User: How can a minibinder grip a surface where greasy side chains sit among charged ones? My target is a DUF5648 domain-containing protein from Trichinella.

Target sequence: MNILFLFIFYNFCSAGNVPRILKNLYRLYDNLNRSNLLLTDEIEYEKMRNDPRYTDLGTIGSIAPEEDPICPEMLPIYYIYSPLQRANYYITDDLLLKVRLSEGYENKGIIGYAAPGFGACDAFTRIYEFYSPYTGVIQFADLEWAEKFMRGHHGHTYQGTTFAIW

Starting binder: SERRRRTHRQVARLFRYLLRELLPPDRAEGAFEVAKAALDRALDAETVIAAVRGNFGEEYPEAVDRFARDLRIILEGVGEALRQ

Predicted complex (target, then binder):
């Protein structure tokens, strides 16, 4: 009885929680609007990475294109846009979404689904968020750069980790 | 009770996020601790706002006013969610 329960619990909580379908999440920086950009469309990414307006920052990990019952806690990633700041943001917190919409942000839709935090559904890639008056908000996964920015590199302030990806 | 604890953690994380956005880095953590302590006493917007305004309202009146507006939206949303 206890051994069977441990087997069921262990298997239920094990590495089998990764969504079955994943797509690359690409990062660009929009040098014209001075804004972070995340996207998954391969054709759009190829066009934009070759446009001198953008700085290509490559893939930062993977997200799920749709909900998967194997990871029931996954959250939609809302792409929102500030017309005032000409800035893109990517959030999963539904209360923050309400706040941002009240501030005049535009909801551009869901780009995919992420884990709510590090380790959930075996997602081990943290998304860090920083702000500076020169770069705006940036959202990325590189731990080495996150550590540099936490030390105040280029005047960035740390906003925290938001969601986790694969 | 787990739903309430999860919501409390979400709200606290969001308070920290917003205060980091609104205040200098060296003041944001202190403001968060004040807001968190008030939140822990009562899930009540006016209690949290009064605590933050009392400690930071004279030096940062605009930031505290923006936080108060955001917090009311947040806690109204929490109330709606918990009533389901």
């Amino acid at each position: 009885m206890n051994i069977l329960f441990l087997f069921i619990f262990y298997n239920f909580c094990s590495a089998g929680n990764v969504p079955r379908i994943l797509k690359n999440l690409y990062r660009l920086y929009d040098n014209l609007n001075r804004s972070n950009l995340l996207l998954t469309d391969e054709i759009e990414y190829e066009k934009m990475r070759n446009d001198p307006r953008y700085t290509d920052l490559g893939t930062i990990g993977s997200i799920a294109p749709e909900e998967d019952p194997i990871c029931p806690e996954m959250l939609p990633i809302y792409y929102i846009y500030s017309p005032l700041q000409r800035a893109n943001y990517y959030i999963t917190d539904d209360l923050l979404l309400k706040v941002r919409l009240s501030e005049g942000y535009e909801n551009k839709g869901i780009i995919g689904y992420a884990a709510p935090g590090f380790g959930a559904c075996d997602a081990f890639t943290r998304i860090y968020e920083f702000y500076s008056p020169y770069t705006g908000v940036i959202q990325f996964a590189d731990l080495e750069w996150a550590e540099k920015f936490m030390r105040g590199h280029h005047g960035h302030t740390y906003q925290g980790t938001t969601f986790a990806i694969w | 009770s787990e739903r309430r604890r999860r919501t409390h953690r979400q709200v606290a994380r969001l308070f920290r996020y917003l205060l980091r956005e609104l205040l200098p880095p060296d003041r944001a953590e202190g403001a968060f601790e004040v807001a968190k302590a008030a939140l822990d006493r009562a899930l009540d917007a006016e209690t949290v706002i009064a605590a933050v305004r009392g400690n930071f309202g004279e030096e940062y009146p605009e930031a505290v006013d923006r936080f108060a507006r955001d917090l009311r939206i947040i806690l109204e949303g929490v109330g709606e969610a918990l009533r389901q």

Expert: It has to cover the nonpolar patch while leaving nearby charges with partners or water. Here the target's helical Leu95, Leu96 and Val99 lie among Asp93, Asp94, Lys98, Arg100 and Glu103, beside strands carrying Tyr131 and Gln159. The binder meets them with helices 1 and 4. All structures and binding outcomes here are computed, not measured. Each variant is built on and compared with the reference, the best design so far.

User: Does mutating the binder's tyrosine 17 to phenylalanine make a better binder than the start?

Expert: No, it is predicted to be far poorer. Tyr17, on helix 1, rests against the target's Leu96, Glu129 and Gln159 and hydrogen-bonds to Glu129. Phenylalanine keeps the ring without the hydroxyl, which may suit that polar neighborhood badly, but the variant has no reliable bound structure to confirm this.

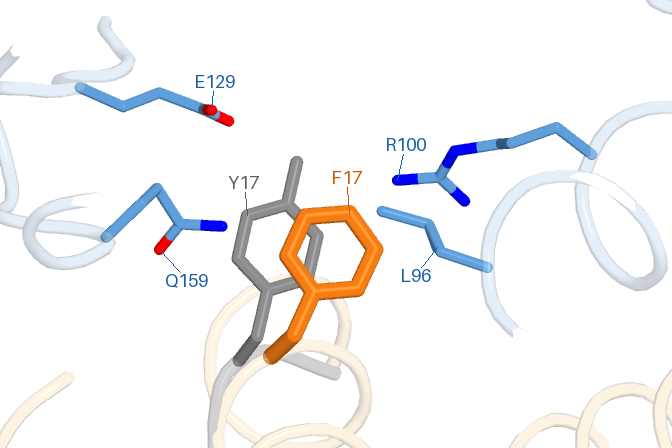
Tyrosine 17 (gray) to phenylalanine (orange), overlaid on the reference pose, with target Leu96, Glu129 and Gln159 in blue. Dashes in these pictures mark polar contacts in a single prediction; the discussion ignores those that don't recur across predictions.

User: Suppose we mutate arginine 20 to tyrosine and isoleucine 73 to tryptophan. What happens to binding?

Expert: It is expected to weaken sharply. Arg20 on helix 1 touches the target's Gln159, while Ile73 on helix 4 lies against its Lys98 and Val99. With both aromatics, the binder cannot be placed reliably, and this pair alone cannot assign blame.

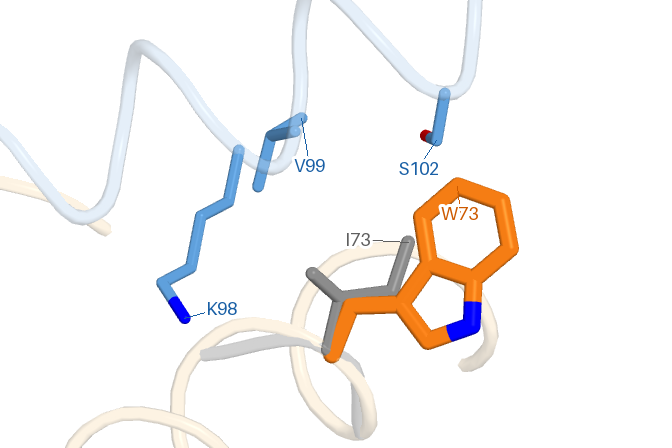
Isoleucine 73 to tryptophan, overlaid on the reference pose, with target Lys98, Val99 and Ser102.

User: Any benefit from arginine 20 to tryptophan?

Expert: None, it is a large predicted liability. The arginine's contact with target Gln159 gives way to an uncertain binding mode. A broad, rigid ring may not fit where the flexible chain does.

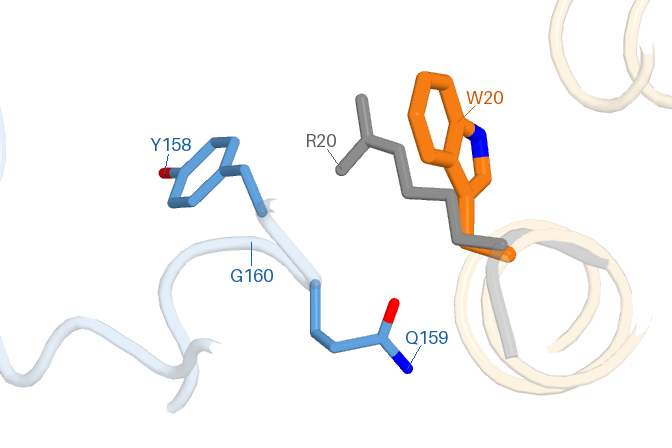
Arginine 20 to tryptophan, overlaid on the reference pose, with target Tyr158, Gln159 and Gly160.

User: Is the binder worse after aspartate 70 to alanine?

Expert: No, it is predicted to bind better. Asp70, on helix 4, touches the target's Val99 but sits near its negatively charged Glu103. Alanine keeps the Val99 contact and plausibly relieves the repulsion. Elsewhere, binder Ile74 gains contact with target Leu95, while binder Arg69 and Glu80 lose their links to target Ser102 and Lys98. This becomes the reference.

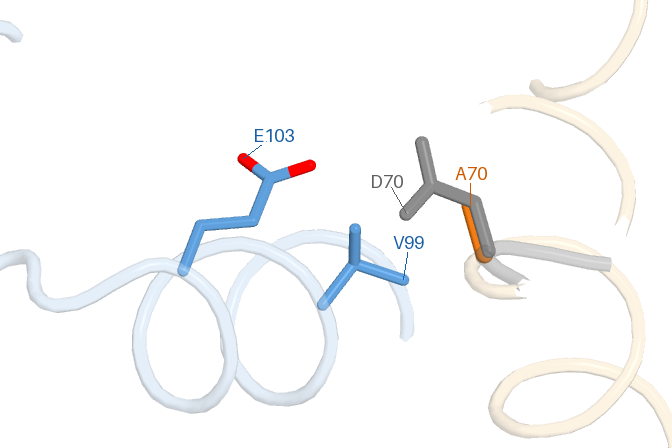
Aspartate 70 to alanine, with target Val99 and Glu103.

User: Does valine 78 to phenylalanine sacrifice binding strength?

Expert: Yes, predicted strength falls. Either side chain on helix 4 only grazes the target's Leu95, so the contacts do not explain the loss.

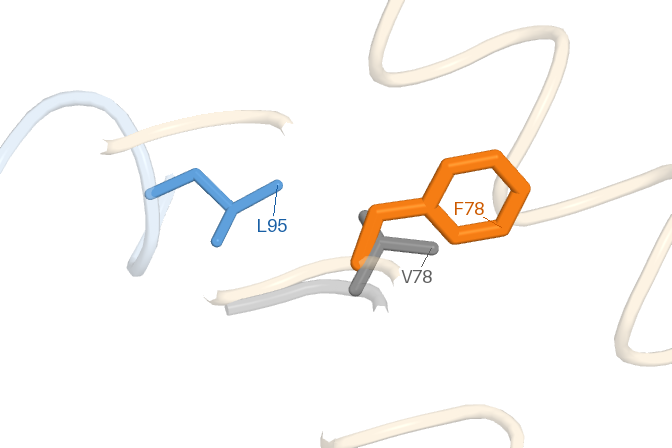
Valine 78 to phenylalanine, with target Leu95.

User: Does isoleucine 73 to histidine improve on the reference?

Expert: No, modelled binding is much poorer. Isoleucine lies against the target's Lys98 and Val99, whereas histidine yields no dependable complex. A polar ring is probably a poor match for valine and the hydrocarbon stem of lysine.

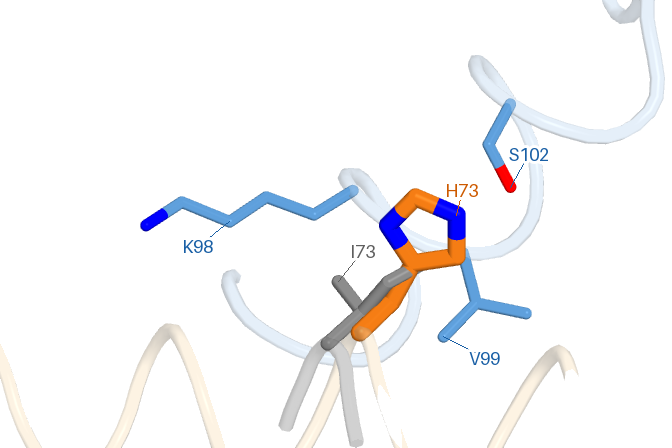
Isoleucine 73 to histidine, with target Lys98, Val99 and Ser102.

User: What happens if isoleucine 73 to tryptophan is introduced alone?

Expert: Binding is predicted to weaken greatly. No well-defined arrangement replaces the fit against target Lys98 and Val99, perhaps because tryptophan is too bulky. This mutation could account for the earlier pair's loss, though that does not clear the binder's Tyr20.

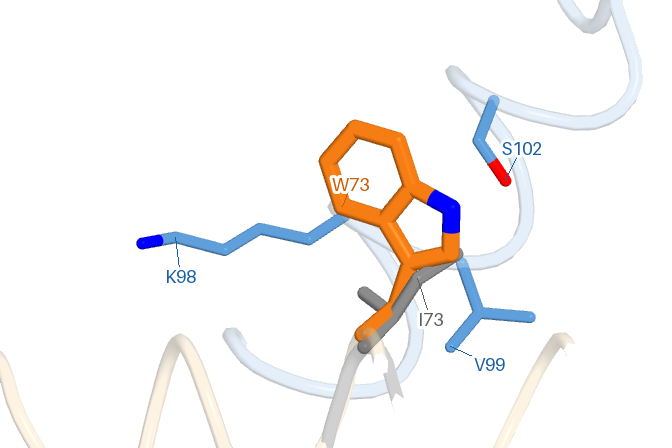
Isoleucine 73 to tryptophan, with target Lys98, Val99 and Ser102.

User: Any binding benefit from arginine 20 to isoleucine?

Expert: No predicted benefit, and no harm. Isoleucine keeps contact with target Gln159 and adds Tyr131 and Thr157. Binder Glu21 also reaches target Tyr131 and Gln159, and binder Glu80 regains target Lys98, but Ile74 leaves target Leu95. Extra contacts need not mean a net gain, and the reference keeps arginine.

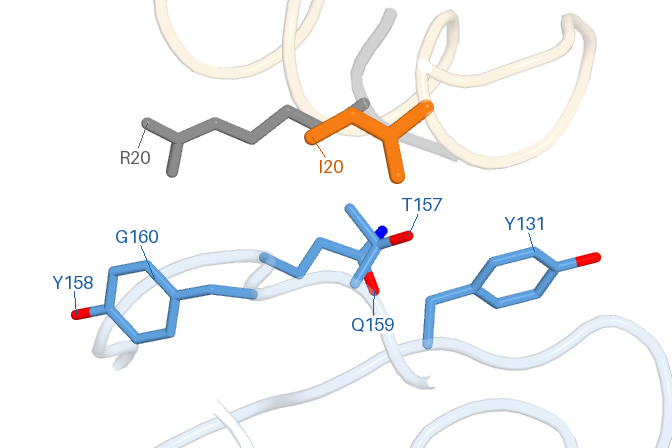
Arginine 20 to isoleucine, with target Tyr131, Thr157 and Gln159.

User: Is the binder worse after leucine 23 to phenylalanine?

Expert: No, computed binding is about the same. This binder loop position makes no lasting contact with the target in either form. Leucine stays.

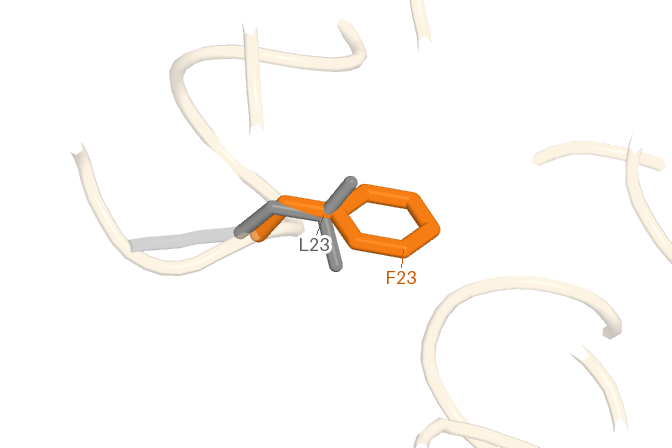
Leucine 23 to phenylalanine, with no target residue near enough to draw.

User: Do leucine 14 to glutamine and leucine 18 to lysine together sacrifice strength?

Expert: Yes, a great deal of predicted strength. On helix 1, Leu14 sits against the target's Asp93 and Leu95, and Leu18 brushes its Leu96 and Arg100. The variant has no trustworthy placement. Lost nonpolar cover or a positive charge near Arg100 could be responsible, but the effects cannot be separated.

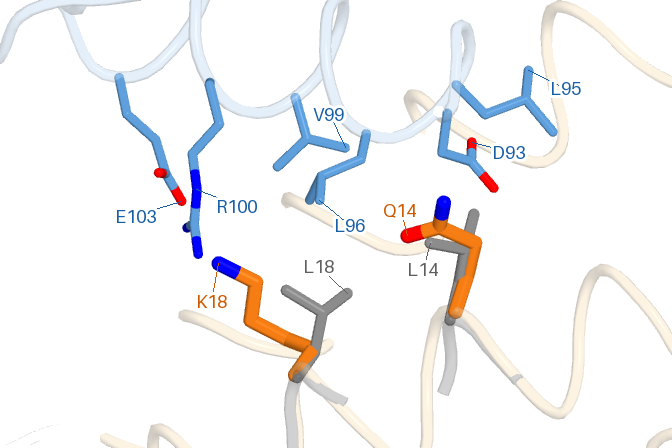
Leucine 14 to glutamine and leucine 18 to lysine, overlaid on the reference pose, with target Asp93, Leu95, Leu96 and Arg100.

User: Is the alanine 81 to lysine variant better than the reference?

Expert: Yes, it is the better predicted binder. Ala81 on helix 4 has no stable target partner, whereas lysine forms a salt bridge with the target's Asp94, the likely source of the gain. Binder Glu80 also pairs with target Lys98 and binder Glu21 meets target Tyr131, although Ile74 loses target Leu95. The new reference carries Ala70 and Lys81.

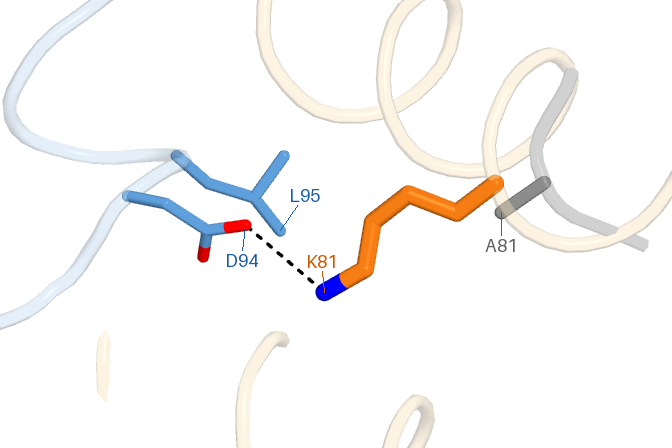
Alanine 81 to lysine, with target Asp94 and Leu95.

User: Suppose we introduce glutamate 21 to tryptophan and arginine 66 to asparagine. What happens?

Expert: Expected binding drops steeply. On helix 1, Glu21 forms a salt bridge with target Arg100 and touches Tyr131. Tryptophan touches both, plus target Tyr89, but cannot pair charges. A backbone hydrogen bond to target Gln159 also shifts from binder Tyr17 to Arg20. Binder position 66, on helix 4, has no persistent contact in this reference or the variant, so the lost bridge is the likelier cause, though unproven.

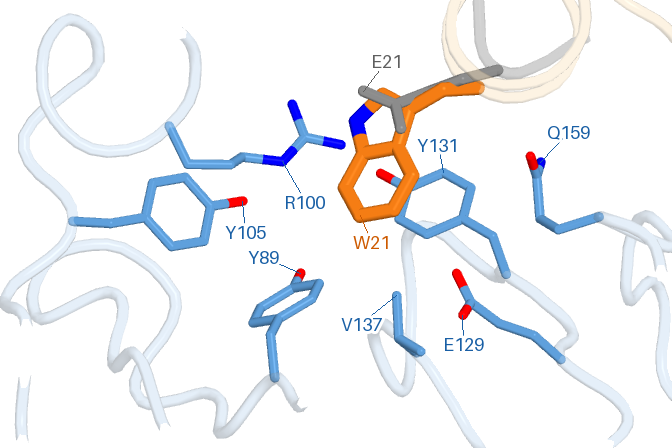
Glutamate 21 to tryptophan, with target Tyr89, Arg100 and Tyr131.

User: Any benefit from leucine 18 to methionine with lysine 81 to alanine?

Expert: None, the pair is a major predicted liability. Methionine skims the target's Leu96 and Arg100 as leucine does, adding only faint contact with Val99 and Glu103. Alanine gives up the bridge to target Asp94, which probably explains some of the loss, but methionine may contribute.

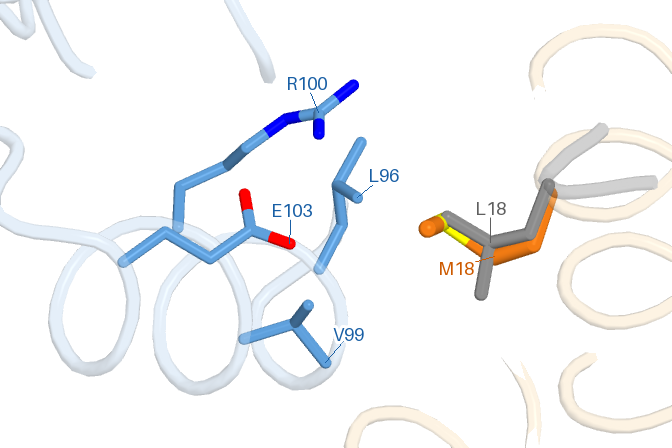
Leucine 18 to methionine, with target Leu96, Val99, Arg100 and Glu103.

User: Is the binder worse after isoleucine 74 to leucine and lysine 81 to tyrosine?

Expert: Yes, it is predicted to bind far worse. In the reference, Ile74 on helix 4 rests on target Val99, and Lys81 pairs with target Asp94. The variant settles into no clear binding mode. Tyrosine removes the charge and leucine shifts the branching, and either could matter.

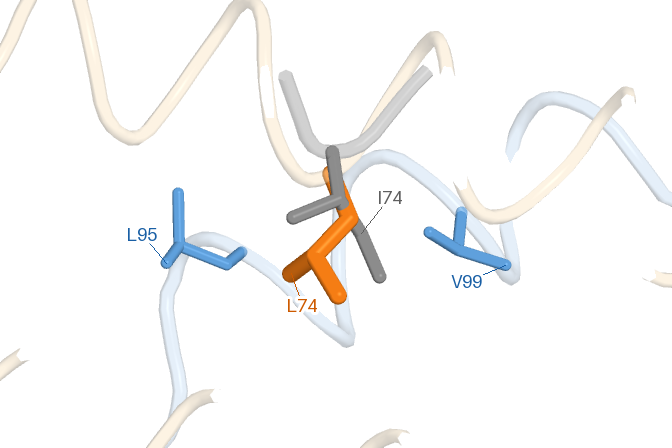
Isoleucine 74 to leucine, with target Leu95 and Val99.

User: Does tyrosine 17 to phenylalanine sacrifice strength in the current reference?

Expert: Yes, computed strength falls heavily again. Here Tyr17 hydrogen-bonds to the target's Tyr89 and Glu129, touches Leu96, and has a backbone hydrogen bond with Gln159. Phenylalanine leaves the complex uncertain, suggesting that a ring here needs its hydroxyl.

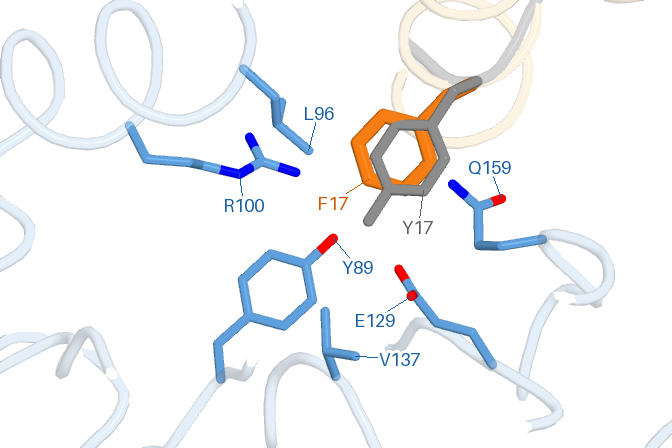
Tyrosine 17 to phenylalanine, overlaid on the reference pose, with target Tyr89, Leu96, Glu129 and Gln159.

User: Does leucine 18 to tryptophan make a better binder?

Expert: No, it is predicted to be much poorer. Leucine only brushes the target's Leu96 and Arg100, while tryptophan presses against both and Val99, and binder Tyr17 gains a hydrogen bond to Arg100. These added contacts do not explain the loss, though crowding is possible.

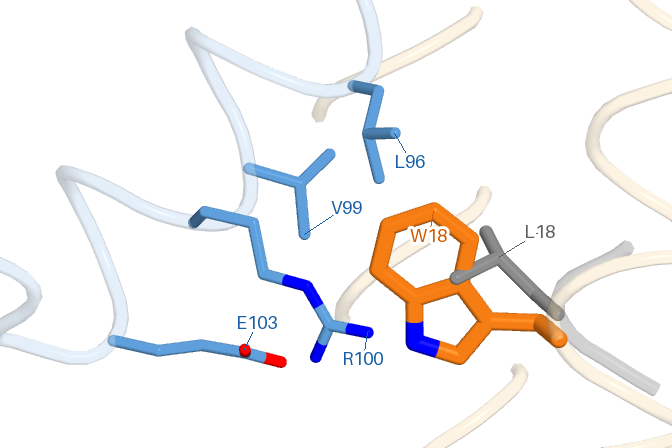
Leucine 18 to tryptophan, with target Leu96, Val99 and Arg100.

User: What happens with isoleucine 73 to valine?

Expert: Little change in binding is expected. Valine keeps the contacts with target Lys98 and Val99, and binder Lys81 adds one with target Leu95. Given the histidine and tryptophan results, a compact aliphatic side chain seems to be what fits. The reference keeps isoleucine.

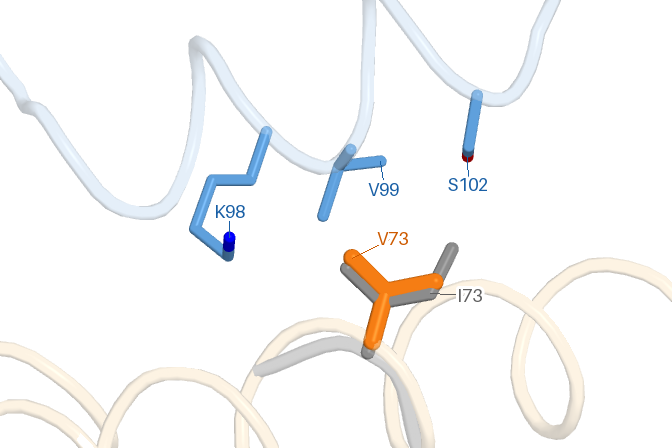
Isoleucine 73 to valine, with target Lys98, Val99 and Ser102.

User: Any benefit from arginine 3 to lysine with tyrosine 17 to isoleucine?

Expert: Yes, a predicted benefit, and both are carried forward. Position 3 on helix 1 has no regular target contact before or after. Ile17 keeps the backbone hydrogen bond to target Gln159 but loses tyrosine's other contacts, while binder Arg20 gains target Thr157. Tyrosine's side-chain hydrogen bonds therefore appear dispensable once the ring is gone too. The contacts do not clearly explain the gain, and neither mutation can take sole credit.

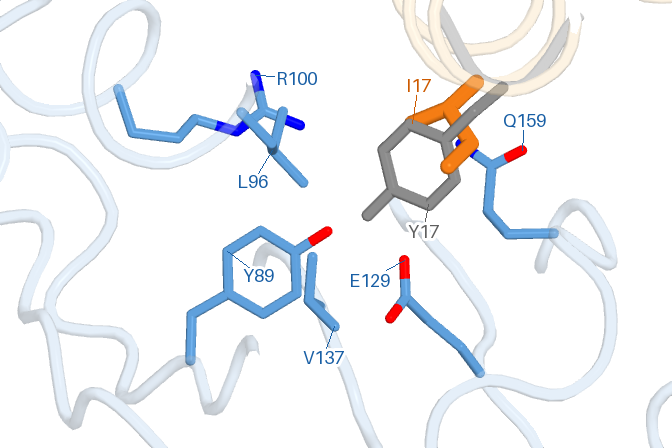
Tyrosine 17 to isoleucine, with target Tyr89, Leu96, Glu129 and Gln159.

User: Which design is best overall?

Expert: The one combining arginine 3 to lysine, tyrosine 17 to isoleucine, aspartate 70 to alanine and alanine 81 to lysine. It is predicted to bind far better than the start, with a confidently modelled interface.

Final binder: SEKRRRTHRQVARLFRILLRELLPPDRAEGAFEVAKAALDRALDAETVIAAVRGNFGEEYPEAVDRFARALRIILEGVGEKLRQ

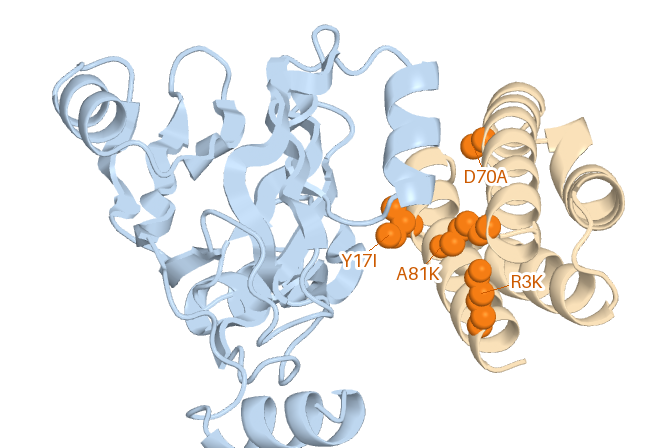
The final complex, with the target pale blue, the binder pale orange and side chains that differ from the start as orange spheres.

User: What does this target want from a binder?

Expert: The predictions favor a compact nonpolar center. Binder Leu14 covers target Leu95 and Leu96, while Ala70, Ile73 and Ile74 on the binder gather around target Val99, with valine also acceptable at 73.

Around that center they favor matched polar partners: binder Gln10 with target Asp93 and Asp94, and salt bridges from binder Glu21, Glu80 and Lys81 to target Arg100, Lys98 and Asp94, respectively. Beside the target's strands, binder position 20 accepts arginine or isoleucine, and 17 does well as isoleucine, at least alongside Lys3.

They disfavor an acid at binder position 70, phenylalanine at 17 or 78, tryptophan at 18, 20 or 73, and histidine at 73. Paired mutations also caution against making 14 and 18 polar or removing the charges at 21 and 81. Overall, the predictions favor modest side chains and complementary charges over added aromatic bulk.